# Designing a minibinder against Mrt4

A lone tyrosine stands out among the lysines, threonines and greasy side chains of this site on Mrt4, a ribosome assembly factor from Hymenostomatida. The binder has 64 residues, with an acidic leading tail and two helices joined by a loop.

Target: MPKSKRSKVVALTKVKKDATGHKQKIQNKLNECVQKYDNIYVFSHENMTTIPFREIQAQWSDSRFFLGKNKVMQIVLGKDSDSEQLDNLHYLTEQIKGDCGLLFTNKTYEEVKNFFDSYGCEEFAKAGHVANETIILQKDSDVFNTFAHTMDVYLRKLGVDVILQNGILNLQSNFVLCQEGKPINTEQAKLLKLLGYKIAQFKIELKCCYHKPSTTFKKLN

Starting binder: DDDDDEDMELEEFLEEFDKFLEEYQKFKEEFNASDKKSEESLEIIEAFMDKEDEFDKIFQEFIN

Co-folded model of the target and the binder:
């Protein structure tokens, strides 16, 4: 009897883990960026999630953003004057601390600065996020008018006390969606997202710049 | 030890995220446009929201 041969899914990540190829591939990509681009920025990020990062990448398709372990970026760029790839580059590498990433770009300093200065990203909070504001849905609110009548069971499952009156879902009392100083739970996070309330803030900030042609480093705050 | 916790490149992860996001955006547009959101469509939108949270959790492992 022939046995069914199902390809064992060998996780590519585990194969890369056993070989040096994964780390080397990241290092090769970083080295290519050092050669390709004139400017290297270190930026910090706060509460960055996948969607805002992809949105930033899409706006900067001519450039390259790197996020990852600080150790890997420091190894490639060089931590000191003996190991640095380019003259004075270790001053940039010394700024790679905490939650940060790299931006490789040929765009001007003014273009980069204007983007980072104007970037603001309100996003949906995750469960466990401590709310920084109180949001209360009023009894006479029309917030559920876009919801079908059959959603009353679902909304009650999330803790919202609604009834169907004259074909409309109505709150029976004021409902506290979130409370300042209290962490939100899974149900609250889902409600905030369904109703479109973005109460978290994601930030990015420039820390420093290295200009390759002049081999100059500049701290930006 | 810490060298092995990056099993997948961030770029490969983000490509998988793009495929997920395309499906999610398409369904979300249909869901929001519908006058009648069924219990089945609510279950699907919840599954998408849970999957997005899973992607964000993995993303945090890349960047922290």
């Amino acid at each position: 009897m022939p046995k069914s041969k199902r390809s064992k899914v060998v996780a590519l990540t585990k194969v890369k883990k056993d070989a040096t190829g994964h780390k080397q591939k990241i290092q090769n990509k970083l080295n290519e960026c050092v050669q390709k681009y004139d400017n290297i920025y270190v930026f910090s990020h706060e509460n960055m999630t996948t969607i805002p990062f992809r949105e930033i990448q899409a706006q900067w398709s001519d450039s390259r953003f790197f996020l990852g372990k600080n150790k890997v970026m420091q190894i490639v760029l060089g931590k000191d004057s003996d190991s640095e790839q380019l003259d004075n580059l270790h001053y940039l590498t010394e700024q790679i601390k905490g939650d940060c990433g790299l931006l490789f770009t040929n765009k001007t300093y003014e273009e980069v600065k204007n983007f980072f200065d104007s970037y603001g990203c309100e996003e949906f909070a995750k469960a466990g996020h401590v709310a920084n504001e109180t949001i209360i849905l009023q009894k006479d609110s029309d917030v559920f008018n876009t919801f079908a009548h059959t959603m009353d069971v679902y909304l009650r499952k999330l803790g919202v006390d609604v009834i169907l009156q004259n074909g409309i879902l109505n709150l029976q009392s004021n409902f506290v969606l979130c409370q300042e100083g209290k962490p939100i739970n899974t149900e609250q996070a889902k409600l905030l997202k369904l109703l479109g309330y973005k109460i978290a803030q994601f930030k990015i900030e420039l820390k420093c710049c290295y200009h390759k042609p002049s081999t100059t480093f500049k701290k930006l705050n | 030890d810490d060298d092995d916790d990056e099993d997948m490149e961030l770029e490969e992860f983000l490509e998988e995220f793009d495929k997920f996001l395309e499906e999610y955006q398409k369904f979300k547009e249909e869901f929001n446009a519908s006058d009648k959101k069924s219990e089945e469509s609510l279950e699907i939108i919840e599954a998408f929201m849970d999957k997005e949270d899973e992607f964000d959790k993995i993303f945090q492992e890349f960047i922290n």

Every structure and effect described here is computed, and none is measured. Each variant carries two binder mutations and is compared with the reference, the best design so far.

## p.Asp3Leu and p.Lys37Ser

Together, p.Asp3Leu and p.Lys37Ser are predicted to be harmful. Tail position 3 makes no steady contact with either side chain. In the connecting loop, serine hydrogen-bonds to target Thr150, as the lysine backbone did, but loses the packing against target Met151. The binder shifts, and the starting design remains the reference.

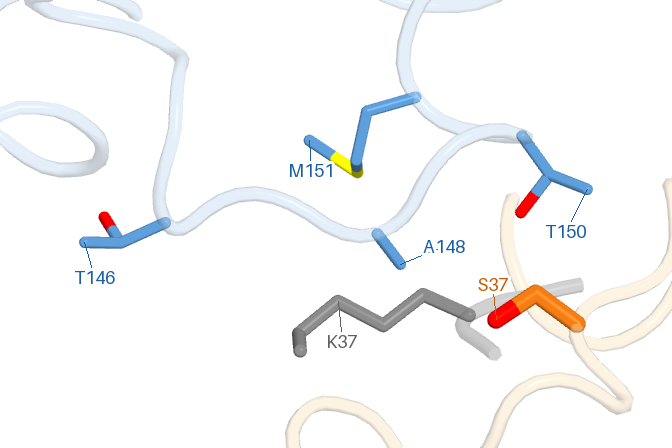
Close-up of p.Lys37Ser with target Thr150 and Met151, showing the old side chain in gray, the new in orange and target residues in blue. Dashes in these pictures mark polar contacts in a single prediction; a bond that most other predictions lack is treated as absent in the text.

## p.Glu12Leu and p.Leu42Met

The pair p.Glu12Leu and p.Leu42Met is predicted to be harmless, though no improvement, and is not kept. Position 12, in helix 1, has no steady partner before or after. In helix 2, methionine lies against target Met151 and Tyr154 as leucine did, suggesting that similarly sized hydrophobic side chains are interchangeable here.

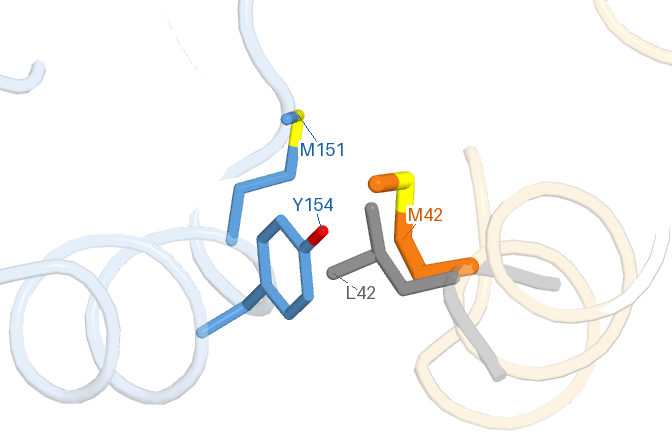
Close-up of p.Leu42Met with target Met151 and Tyr154.

## p.Leu14Phe and p.Glu52Tyr

Combining p.Leu14Phe with p.Glu52Tyr is predicted to be harmful, so the reference stands. In helix 1, phenylalanine keeps leucine's contacts with target Phe53 and Arg54. In helix 2, tyrosine trades a salt bridge to target Lys193 for packing on target Ile51. The lost charge pair or the added bulk could be responsible.

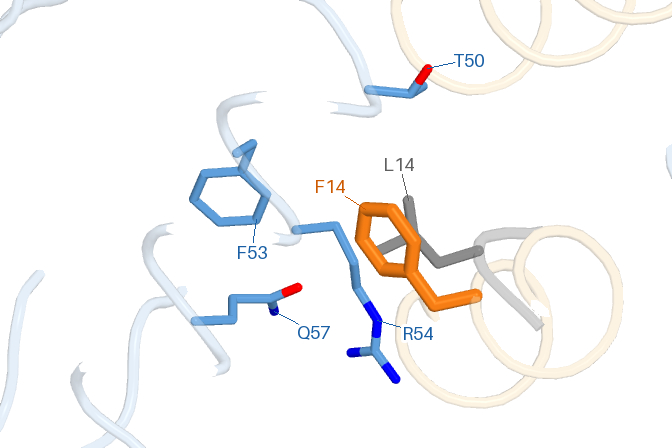
Close-up of p.Leu14Phe with target Thr50, Phe53, Arg54 and Gln57.

## p.Asp56Glu and p.Phe59Tyr

The helix 2 mutations p.Asp56Glu and p.Phe59Tyr are predicted to be very harmful and are dropped. In the reference, binder Asp56 hydrogen-bonds to the backbone and side chain of target Thr50 and pairs with target Lys126. Binder Phe59 nestles among target Met48, Thr49, Thr50, Phe53 and Leu67. The variant has no reliable modelled placement, so one can only infer that an extra methylene or hydroxyl disrupts a close fit.

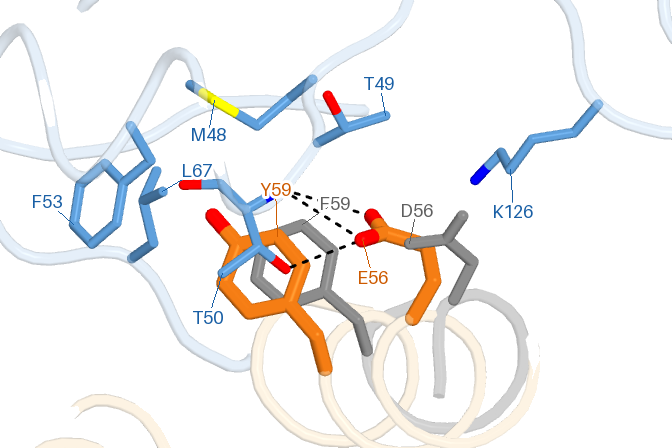
Close-up of p.Asp56Glu and p.Phe59Tyr with target Thr50, Phe53, Leu67 and Lys126.

## p.Asp7Thr and p.Tyr24Gln

With p.Asp7Thr and p.Tyr24Gln, the predicted effect is harmful, and neither is retained. The tail aspartate only grazed target Lys16 and His22, whereas threonine rests against that histidine. In helix 1, glutamine loses tyrosine's faint contact with target Lys193. These small changes explain little, but the binder also moves, breaking the hydrogen bond from its Glu46 to target Tyr154.

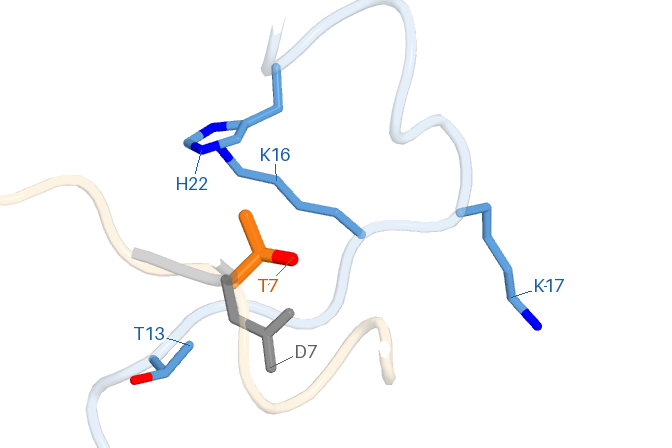
Close-up of p.Asp7Thr with target Lys16 and His22.

## p.Asp3Leu and p.Phe55Ile

Pairing p.Asp3Leu with p.Phe55Ile is predicted to be harmless, leaving the reference unchanged. The previously unengaged tail position now reaches target Lys23 and Ile75. In helix 2, isoleucine settles against target Thr50, which phenylalanine only brushed. Losses elsewhere, including binder Phe17 against target Arg54, may offset these gains.

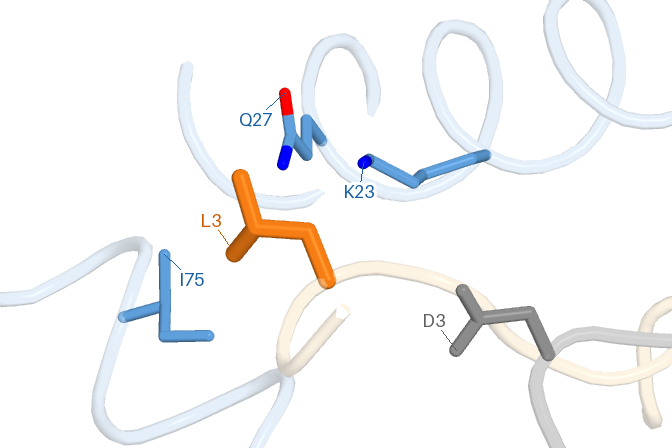
Close-up of p.Asp3Leu with target Lys23, Gln27 and Ile75, the old binder overlaid on the new pose.

## p.Met8Asp and p.Leu21Tyr

Together, p.Met8Asp and p.Leu21Tyr are predicted to be helpful, and this variant becomes the reference. The tail methionine lay against target Thr13; after a shift, aspartate forms a salt bridge with target Lys29. In helix 1, tyrosine leans on target Ile51, which leucine scarcely reached. Charge pairing and broader hydrophobic contact are both plausible gains, but their shares cannot be separated.

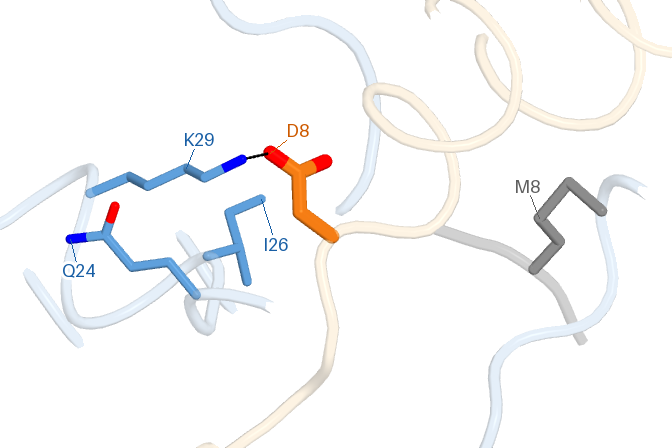
Close-up of p.Met8Asp with target Gln24, Ile26 and Lys29, the old binder overlaid on the new pose.

## p.Tyr21Glu and p.Ile44Leu

The combination of p.Tyr21Glu and p.Ile44Leu is predicted to be very harmful and is discarded. Glutamate gives up most of the ring's contact with target Ile51, and a carboxylate is probably a poor neighbour for that nonpolar side chain. Position 44, in helix 2, has no steady target contact either way, though it could affect the binder's fold.

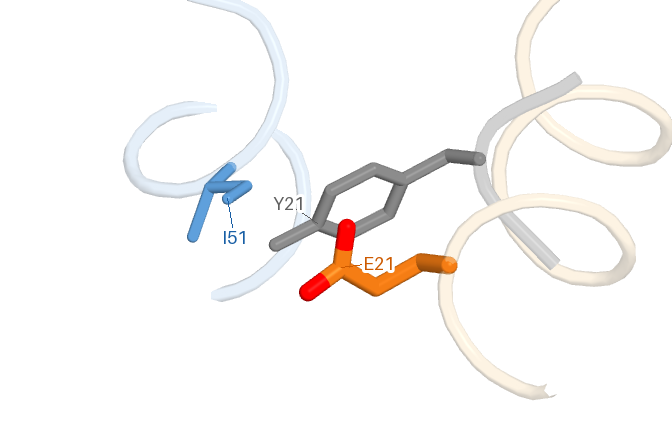
Close-up of p.Tyr21Glu with target Ile51.

## p.Lys37Pro and p.Asn64Gln

Introducing p.Lys37Pro and p.Asn64Gln is predicted to be harmless, and the reference stays. Proline moves the loop's contact from target Met151 to Thr150, so lysine appears dispensable. At the binder's C-terminus, asparagine skims target His45 and Asp99, and glutamine only the latter.

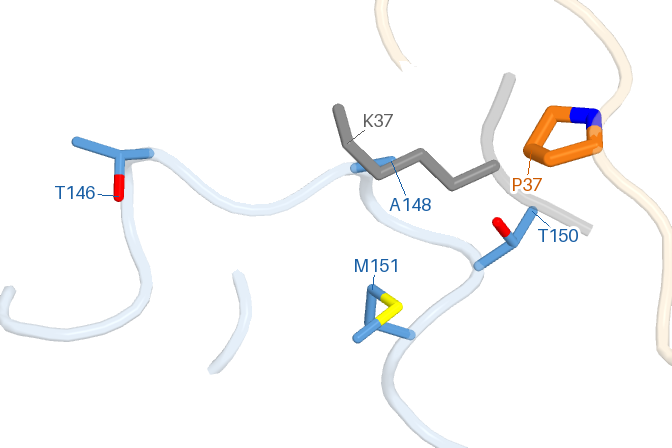
Close-up of p.Lys37Pro with target Thr150 and Met151.

## p.Phe17Leu and p.Asp56Ser

For p.Phe17Leu with p.Asp56Ser, the prediction is very harmful, and both are dropped. In helix 1, phenylalanine spanned target Thr50, Ile51 and Arg54, but leucine reaches only the threonine. Serine replaces the salt bridge to target Lys126 with a hydrogen bond and loses both bonds to target Thr50. Either loss could weaken the middle of the interface.

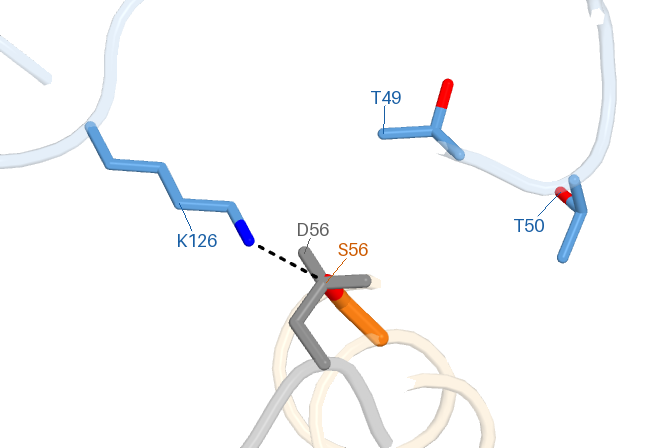
Close-up of p.Asp56Ser with target Thr49, Thr50 and Lys126.

## p.Gln25Lys and p.Leu42Trp

The pair p.Gln25Lys and p.Leu42Trp is predicted to be helpful and gives a new reference. Position 25, in helix 1, makes no steady contact before or after. Tryptophan keeps leucine's contacts with target Met151 and Tyr154, extends to target Leu194 and hydrogen-bonds to the tyrosine. Its broad ring and polar NH probably suit this patch, although no variant tests it alone.

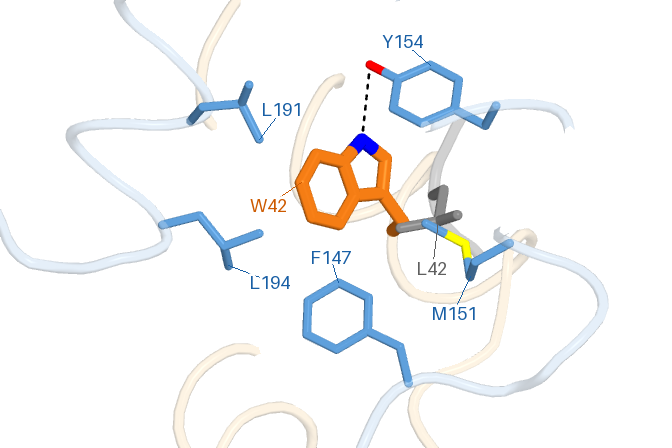
Close-up of p.Leu42Trp with target Met151, Tyr154 and Leu194.

## p.Leu14Tyr and p.Glu46Ile

Together, p.Leu14Tyr and p.Glu46Ile are predicted to be very harmful, so the reference holds. The new tyrosine leaves target Phe53 and Arg54 and hydrogen-bonds to the backbone of target Leu67. In helix 2, isoleucine touches target Met151 and Tyr154 but loses glutamate's hydrogen bond to the latter and its contact with target Lys190. The tail also loses its hold on target Lys25, Ile26 and Gln27.

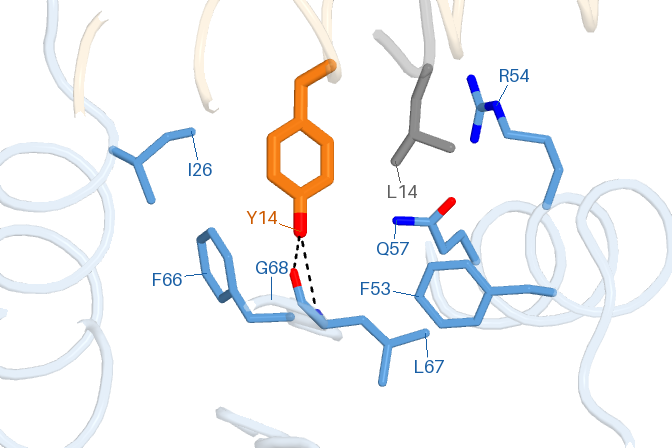
Close-up of p.Leu14Tyr with target Phe53, Arg54 and Leu67.

## p.Leu14Tyr and p.Asn64Gln

Alongside p.Asn64Gln, p.Leu14Tyr is predicted to be harmful, and the variant is set aside. Tyrosine keeps contact with target Arg54 but not Phe53, and the same tail contacts vanish. The terminal glutamine remains peripheral and was tolerated earlier, which points toward the ring at position 14 displacing the binder.

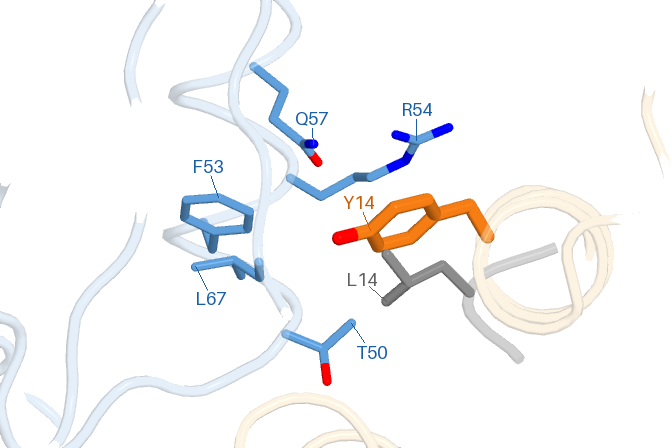
Close-up of p.Leu14Tyr with target Thr50, Phe53, Arg54 and Gln57.

## p.Glu6Lys and p.Leu14Tyr

Joining p.Glu6Lys to p.Leu14Tyr is predicted to be very harmful, and the reference is kept. The tail glutamate made backbone hydrogen bonds to target Ile26 and Gln27 and a salt bridge to target Lys69; lysine has no steady partner. The tyrosine again misses target Phe53. Repulsion from the target's lysines plausibly adds to the cost.

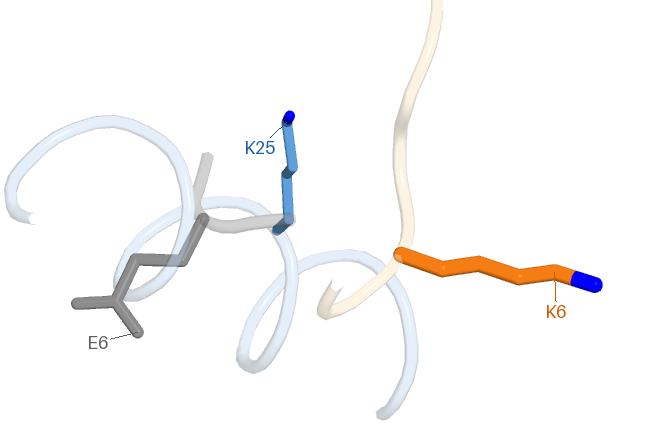
Close-up of p.Glu6Lys with target Lys25, the old binder overlaid on the new pose.

## p.Asp7Met and p.Phe59Trp

The predicted effect of p.Asp7Met with p.Phe59Trp is very harmful, and neither goes forward. In this reference, binder Asp7 forms salt bridges with target Lys23 and Lys25; methionine instead lies against target Ile26 and Val72. Tryptophan keeps most of phenylalanine's neighbours and hydrogen-bonds to the backbone of target Met48, but the binder shifts and other tail contacts break. Lost charge or an oversized ring may be responsible.

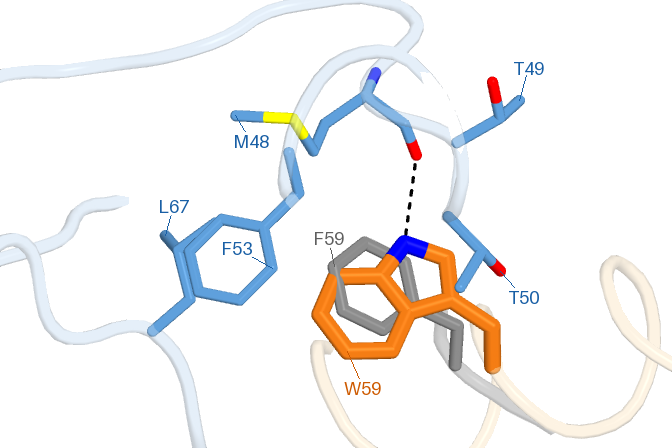
Close-up of p.Phe59Trp with target Met48, Thr49, Thr50, Phe53 and Leu67.

## p.Ile58Thr and p.Asn64Ser

Together, p.Ile58Thr and p.Asn64Ser are predicted to be harmless, with no gain to carry forward. In helix 2, threonine loses isoleucine's contact with target Val9, while the terminal serine still just brushes target Asp99. Both contacts seem marginal.

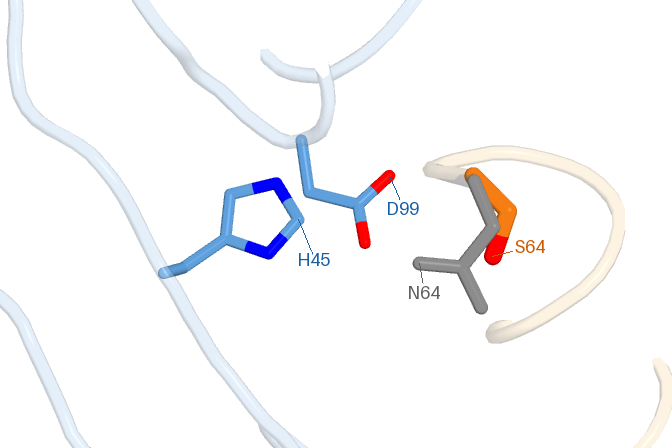
Close-up of p.Asn64Ser with target His45 and Asp99.

## The overall best design

The best design carries p.Met8Asp, p.Leu21Tyr, p.Gln25Lys and p.Leu42Trp. It is predicted to be much better than the start, with a confidently modelled interface.

Final binder: DDDDDEDDELEEFLEEFDKFYEEYKKFKEEFNASDKKSEESWEIIEAFMDKEDEFDKIFQEFIN

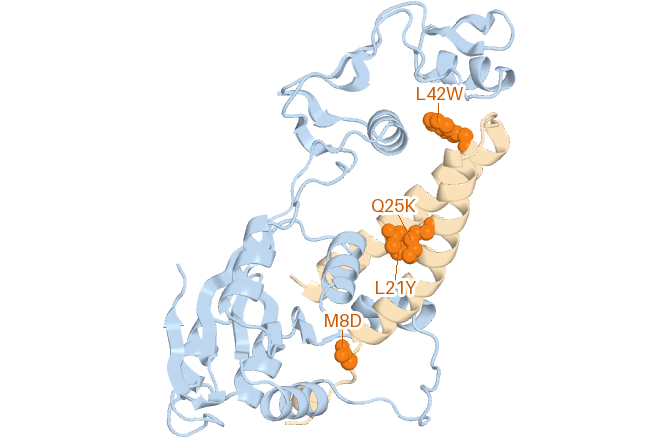
The whole final complex, with the target in pale blue, the binder in pale orange and side chains that differ from the start as orange spheres.

## What this target wants

Because mutations came in pairs, preferences at single positions are inferences. The predictions favor a close-fitting centre: binder Leu14, Phe17 and Phe59 around target Thr50, Phe53 and Arg54, with binder Asp56 joining target Thr50 and Lys126. Large aromatics suit the flanks, with binder Tyr21 on target Ile51 and binder Trp42 on target Met151, Tyr154 and Leu194. Acidic side chains are favored at binder positions 6 to 8, 46 and 52, which face target lysines.

The predictions disfavor rings at binder position 14, larger rings at 59, a smaller side chain at 17, a carboxylate at 21, replacing the aspartate at 56 and removing acids from the tail at 6 or 7. Binder positions 58 and 64 appear forgiving.